Researcher: The target is D-aminoacyl-tRNA deacylase.
Target sequence: MKLIIQRVKSAKMSVNNNFKCEINRGIVAYLGITHEDDIKDINYCVDKLIHLRIFDDENGKLNLSVQDIKGELLIVSNFTIYGNTKKGRRPDYLNSAPAEKAKKIYDLFVEKLSETDVPFKTGEFQQYMEIESINDGPINLIIES
Starting binder sequence: RRKVRVDADFDGDSFKLKIKMSKDKEDQELVREALEEAKEGKGAMLILFEFIQLLQENGFEVSHKIRAR

A model of the two together, with the target as the first chain:
């Protein structure tokens, strides 16, 4: 399982040009799911996502988690992170899970995340998604199980 | 403030970027160089996030929009 995460000042998600949800200060996480993923990968990635110290404390040091700052998560589903492009190239999806399995693993990921204290928003499956972010960089990281 | 907007479109087998910025030649060259560096041996999603990282490291304030099917 792979998460590409960004620290944001805000983010919005729209589906087919209609507003769906937004977050204020927090993290946008783009979730990629492999055919090998199971509950162990979910638990690892959720734990890392909520505890990763990428927010500044009062001294300007990266000592606080999204949980510590009472921030929000935006979870972006069905993203082809395992796609590989080479010089104007076709993506390589050999490691990506089939859509049915990806849906199941995503639903378990969301269920596991809902057991935490961190508020979160999710998109809508199988639709055109637009995610608009005001980045709070340079914090762009990969969590890989 | 040197603002850059990056619009990314992931459409099946293709990946397209549109970059909106000032006409400043030095800034345009920095952005072009950052994109070339980000493209080295990476998948489309990783190219985008490495590009955003490099822009922020060069002092740009970045916003972005991502479209996916």
């Amino acid at each position: 399982m792979k998460l590409i995460i960004q620290r944001v000042k805000s983010a919005k998600m729209s589906v087919n040009n209609n507003f769906k949800c937004e977050i204020n200060r927090g993290i946008v996480a783009y979730l990629g799911i492999t055919h090998e993923d199971d509950i162990k990968d979910i638990n690892y990635c959720v734990d890392k996502l909520i505890h990763l110290r990428i927010f500044d404390d009062e001294n300007g040091k990266l000592n606080l988690s999204v949980q510590d700052i009472k921030g929000e998560l935006l979870i972006v589903s069905n993203f082809t992170i395992y796609g590989n492009t080479k010089k104007g190239r076709r993506p390589d999806y050999l490691n990506s899970a089939p859509a049915e399995k990806a849906k199941k693993i995503y639903d378990l990921f969301v269920e596991k995340l809902s057991e935490t204290d961190v508020p979160f928003k999710t998109g809508e499956f199988q639709q055109y998604m637009e995610i608009e972010s005001i980045n709070d960089g340079p914090i762009n990281l990969i969590i890989e199980s | 403030r040197r603002k850059v907007r990056v619009d990314a479109d992931f459409d099946g087998d293709s990946f397209k970027l549109k970059i909106k910025m000032s006409k400043d030649k030095e800034d345009q060259e920095l952005v072009r160089e950052a994109l070339e560096e980000a493209k080295e041996g990476k998948g489309a999603m990783l190219i985008l996030f490495e590009f955003i990282q490099l822009l922020q490291e060069n002092g740009f304030e970045v916003s972005h929009k991502i479209r996916a099917r």
Every structure and every verdict on binding here is computed, not measured at the bench. The first mutant carries G43->V, in a loop, and I66->Y, on strand 3. How does it do?

Modeller: It is predicted to bind worse, so the start remains the reference. There, binder I66 packs on the target's Y30 and F79 and pairs backbone to backbone with I131, while G43 only grazes G83 and N84. The mutant gets no trustworthy modelled pose, so its new contacts can't be read. Y66's extra bulk and polar hydroxyl may suit that greasy spot poorly, but V43 could equally be at fault.

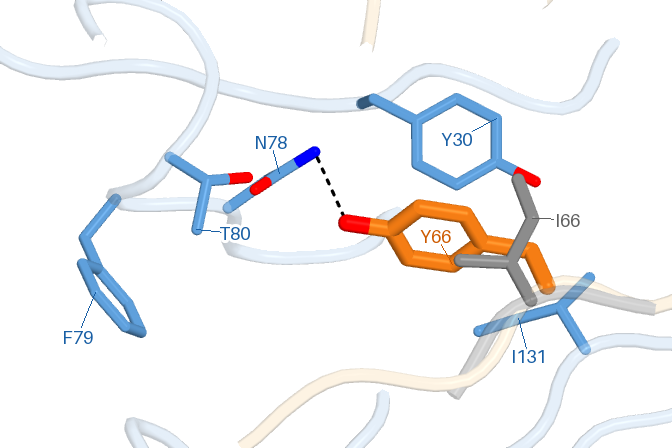
Binder I66->Y near target residues Y30, F79 and I131, with the old side chain in gray, the new one in orange and the target in blue. Throughout, dashed lines are the polar contacts of just the one model drawn; some don't hold up in repeat predictions, and the text doesn't count them.

Researcher: Next, four mutations together: K42->R in the loop, L46->V and Q56->F on helix 2, and A68->P on strand 3.

Modeller: This mutant comes out far behind in the prediction, and the reference stays. In the reference, L46 packs on the target's I4 and I142, Q56 packs on G137 and P138 and hydrogen-bonds to N140, and A68 pairs its backbone with M129. Again no pose is reliable. Proline lacks the backbone NH that strand pairing often uses, and F56 can't hydrogen-bond through its side chain; either could contribute, but the four can't be separated.

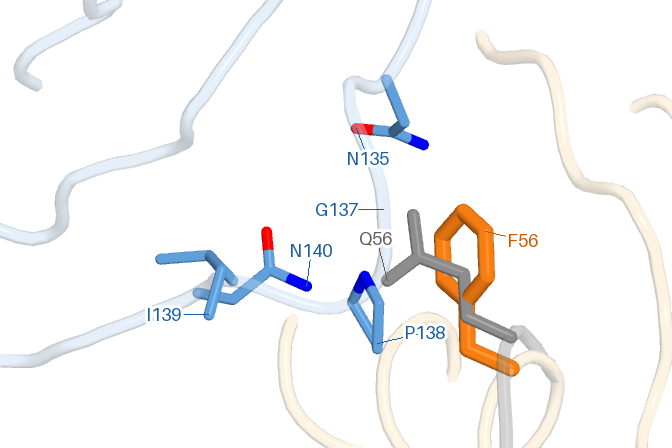
Binder Q56->F near target residues G137, P138 and N140.

Researcher: What about F49->H on helix 2 with A68->G on strand 3?

Modeller: Much worse binding is predicted, and the reference is unchanged. F49 packs on the target's I4, Q6 and Y30, and A68 touches F79 besides its backbone pairing with M129. The mutant's own pose is too uncertain to interpret. Histidine is more polar than phenylalanine, which may cost packing against I4, though G68 may share the blame.

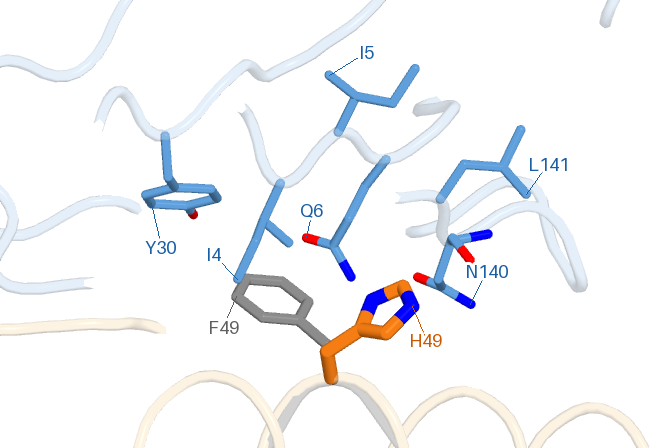
Binder F49->H, laid onto the earlier design's pose, near target residues I4, Q6 and Y30.

Researcher: Now F15->V on strand 2, which has no steady target contact, and M45->F on helix 2.

Modeller: The pair is predicted to be beneficial, and this mutant becomes the reference. M45 packs on the target's I4, Y30, F79 and I81; F45 keeps all of these but F79. Binder residues F10, I66 and A68 lose F79 too. The contact list, shorter overall, doesn't explain the gain.

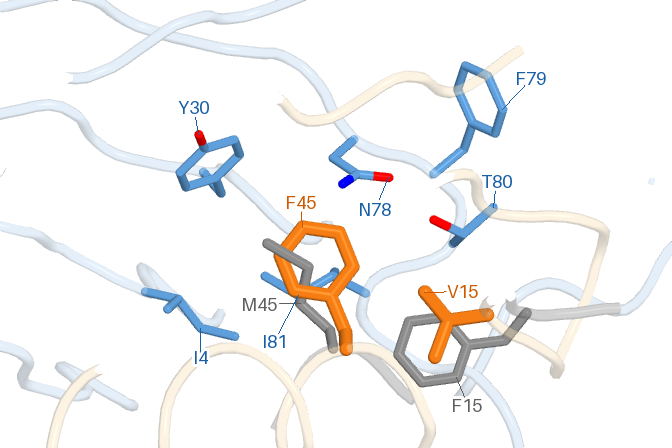
Binder M45->F and F15->V, with target residues I4, Y30, F79 and I81.

Researcher: On that background, G43->N in the loop and H64->Q on strand 3?

Modeller: It comes out far ahead in the prediction and is the new reference. N43 now lightly touches the target's I81, where G43 had no steady contact. Q64 keeps H64's hydrogen bonds to Q6 and N135 and its backbone pairing with S133, but packs on N135 instead of S133. An uncharged amide plausibly suits these polar neighbours, yet such small changes don't account for so large a gain, nor say which mutation matters.

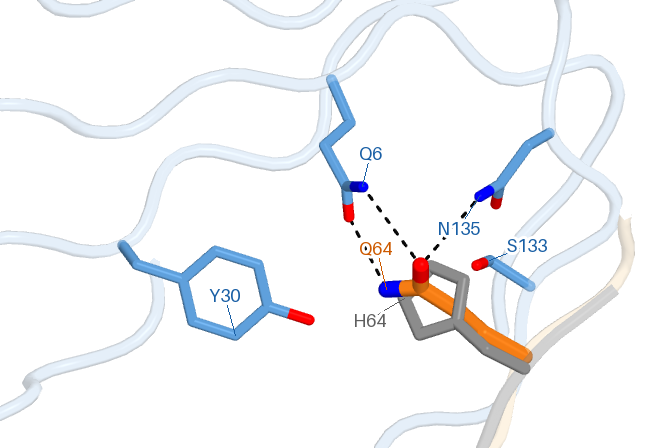
Binder H64->Q near target residues Q6, S133 and N135.

Researcher: Then R5->E on strand 1, I52->V on helix 2, and I66->V and R67->F on strand 3.

Modeller: Predicted to be neutral, so the reference holds. E5 gives up R5's salt bridge with the target's E132, and F67 gives up R67's with E130 but adds packing on Y128. V52 and V66 keep the contacts of the isoleucines they replace, and binder K65 gains packing on E132. The new packing may offset the lost charge pairs.

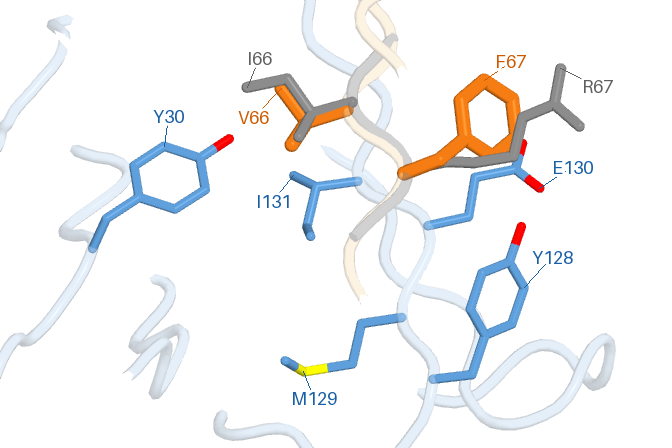
Binder I66->V and R67->F near target residues Y30, Y128, E130 and I131.

Researcher: What if F45 goes back, F45->M, with R69->N in the loop at the chain's end?

Modeller: No real change in binding is predicted, and the reference stays. F45, which in this reference packs on the target's N78 and I81, gives way to M45 on I4 and Y30. N69 still packs on Y128, as R69 does. Both side chains at 45 are large and nonpolar, which may be why the swap costs little.

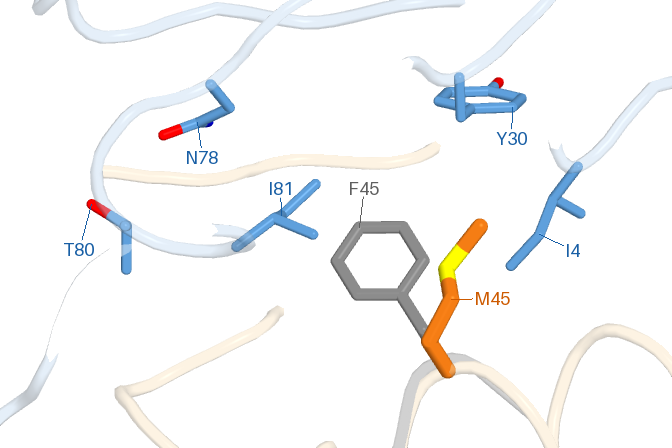
Binder F45->M near target residues I4, Y30, N78 and I81.

Researcher: Try I66->V again, this time with A68->L, both on strand 3.

Modeller: This mutant is predicted to bind better and becomes the reference. V66 holds the same packing on the target's Y30 and backbone pairing with I131. L68 keeps A68's backbone pairing with M129 and adds packing on Y30, N78 and I131. That extra nonpolar surface is a likely source of the gain, though the two mutations aren't tested apart here.

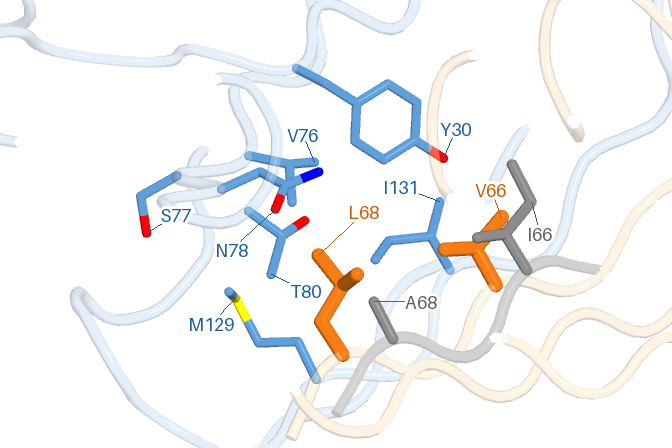
Binder A68->L and I66->V near target residues Y30, N78, M129 and I131.

Researcher: And I52->M on helix 2 with Q64->N on strand 3?

Modeller: Far worse, according to the prediction; the reference stands. M52 grazes the target's Q6, N135 and N140 just as I52 does. N64 keeps Q64's hydrogen bonds to Q6 and N135 but loses the packing on N135, perhaps because its side chain is shorter. Binder F49 also shifts from N140, L141 and I142 to Q6 and Y30. These changes look too modest to explain the size of the drop.

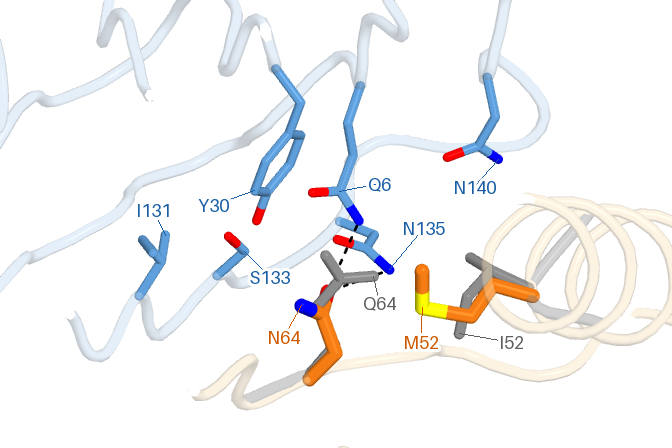
Binder Q64->N and I52->M near target residues Q6, S133, N135 and N140.

Researcher: Next, R5->F on strand 1, K42->P in the loop, and F49->I and I52->V on helix 2.

Modeller: The mutant comes out ahead in the prediction, so it takes over as the reference. F5 loses R5's salt bridge with the target's E132. P42 gains light touches on G83, N84, T85 and K86. I49 swaps F49's contacts with N140, L141 and I142 for Q6 while holding I4, and binder L46 now reaches I4 as well. V52 changes nothing visible. Better nonpolar packing around I4 may help, but no single mutation can claim the gain.

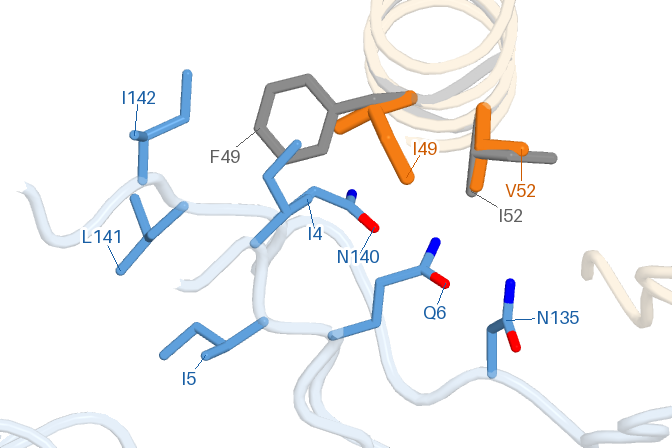
Binder F49->I and I52->V near target residues I4, Q6, N135 and N140.

Researcher: Now P42->I and N43->G in the loop, plus F45->W and L46->G on helix 2.

Modeller: Predicted to be neutral; the reference is kept. I42 loses P42's light touches, G43 loses N43's hydrogen bonds to the backbone of the target's I81 and G83, and G46 loses L46's packing on I4. Against that, W45 keeps F45's packing on I4 and Y30, adds I81, and hydrogen-bonds to T80. The larger aromatic, with its polar NH, may make up for what the others give away.

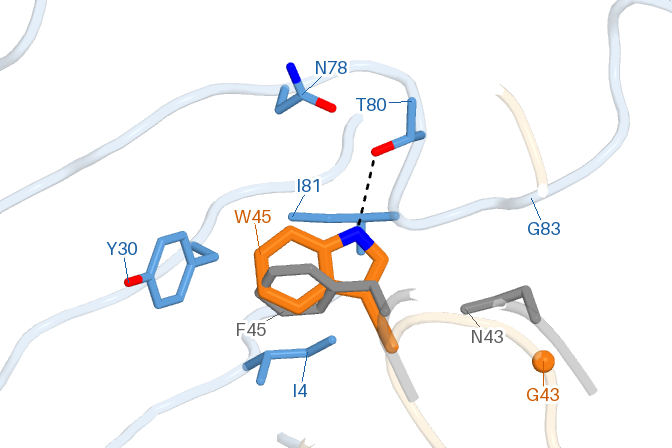
Binder F45->W and N43->G near target residues I4, Y30, T80, I81 and G83.

Researcher: Two loop mutations: G12->W and P42->T?

Modeller: The prediction sees no meaningful difference, and the reference remains. W12 turns G12's faint touch on the target's Y93 into packing plus a backbone hydrogen bond. T42 forms backbone hydrogen bonds with T85, which P42 does not. So added contacts bring no predicted benefit here, and the model doesn't show why.

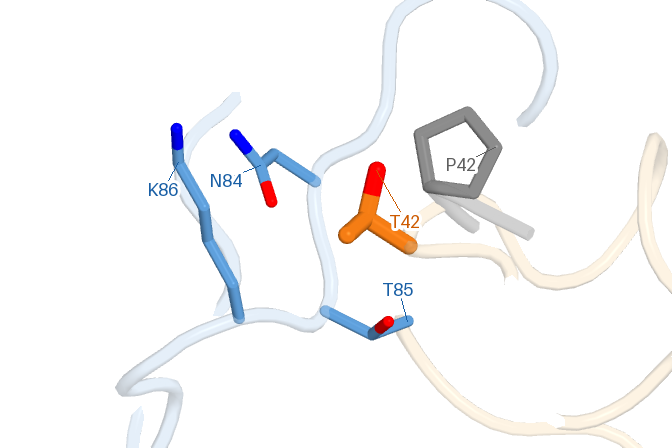
Binder P42->T near target residues N84, T85 and K86.

Researcher: On strand 3, V66->Y and R67->W?

Modeller: Much worse binding is predicted, and the reference stays. Y66 keeps the backbone pairing with the target's I131 but loses V66's packing on Y30. W67 still packs on E130 but gives up R67's salt bridge there and its contact with Y128. Y66 may simply be too bulky and polar, as the first mutant hinted, though W67 can't be cleared.

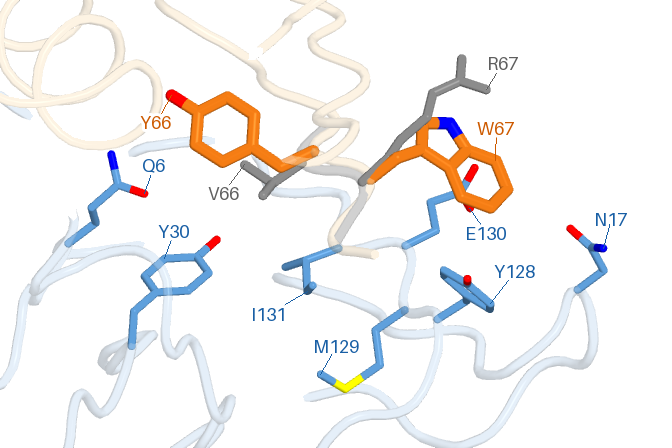
Binder V66->Y and R67->W near target residues Y30, Y128, E130 and I131.

Researcher: What about G41->Q in the loop and L68->Q on strand 3?

Modeller: Binding is predicted to be about the same, so the reference is unchanged. Q41 loses a faint touch on the target's K86. Q68 drops L68's packing on Y30 and N78, but hydrogen-bonds to N78 and to the backbone of S77, and packs on M129 and I131. Polar contacts seem to replace the nonpolar ones at little cost.

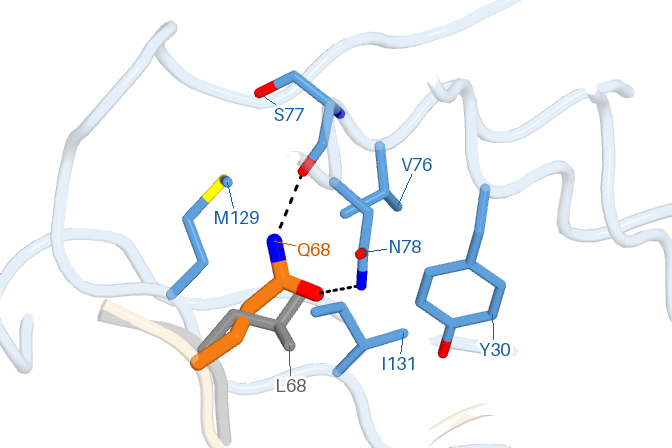
Binder L68->Q near target residues Y30, S77, N78, M129 and I131.

Researcher: And Q53->H with Q56->E, both on helix 2?

Modeller: Another neutral prediction, with no new reference. H53 keeps Q53's hydrogen bond to the target's N140 side chain but loses those to the backbone of P138 and N140. E56 still packs on G137 and P138 and hydrogen-bonds to N135 as well as N140. Both replacements can still hydrogen-bond, which may explain the tolerance.

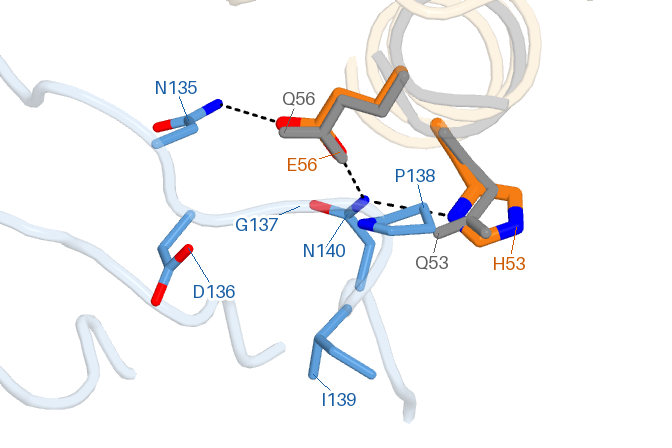
Binder Q56->E and Q53->H near target residues N135, G137, P138 and N140.

Researcher: Suppose Q56->W on helix 2 joins K65->F on strand 3.

Modeller: That mutant is predicted to be deleterious, and the reference stays. W56 still packs on the target's G137 and P138 but loses Q56's hydrogen bond to N140. F65 packs on E130 and E132 without K65's salt bridge to E130. Trading polar and charged groups for aromatic ones is a plausible cost, shared between the two in unknown proportion.

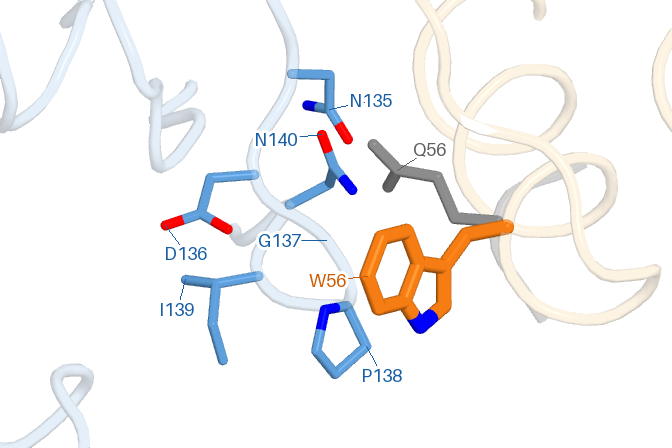
Binder Q56->W near target residues G137, P138 and N140.

Researcher: Then D13->M and G41->D, both in loops?

Modeller: It lands level with the reference in the prediction and does not replace it. M13 keeps D13's packing on the target's T85 and P91 and adds Y93, while D41 grazes K86 as G41 does. Elsewhere, binder L46 loses I4. The gains and losses may cancel.

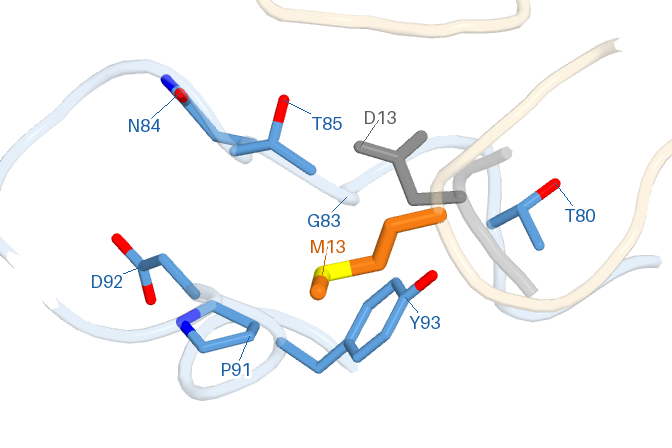
Binder D13->M near target residues T85, P91 and Y93.

Researcher: Which design is the overall best?

Modeller: The reference set by R5->F, K42->P, F49->I and I52->V, together with the mutations carried before it. It is predicted to bind far better than the start.
Final binder sequence: RRKVFVDADFDGDSVKLKIKMSKDKEDQELVREALEEAKEGPNAFLILIEFVQLLQENGFEVSQKVRLR

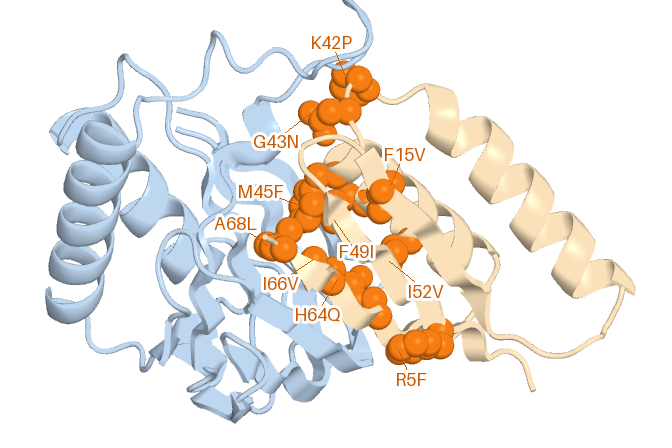
The whole final complex, with the target in pale blue, the binder in pale orange and the side chains that differ from the start as orange spheres.

Researcher: So what does this target want from a binder?

Modeller: The predictions favor a nonpolar helix face at 45, 46 and 49, against the target's I4 and Y30. Position 45 accepts M, F or W; 49 accepts F or I, while H appears only in a much worse mutant.

Further along the helix, 53 and 56 favor side chains that hydrogen-bond near N140. At 56, Q and E hold up, whereas F and W appear only in losing mutants, always with other mutations.

Strand 3 pairs its backbone with target residues 129 to 135. Within it, 64 favors Q; N there coincides with a large loss, alongside I52->M. Position 66 favors I or V, and Y is best avoided, since both mutants carrying it lose. At 68, L or Q works, while G and P come with large losses in combined mutants.

Positive charge at 65 and 67 suits the target's acidic E130, but it isn't strictly needed at 67, where F is tolerated in one mutant. In the loop, N43 accompanies the largest gain, yet a later mutant with G43 is neutral, so its value remains uncertain.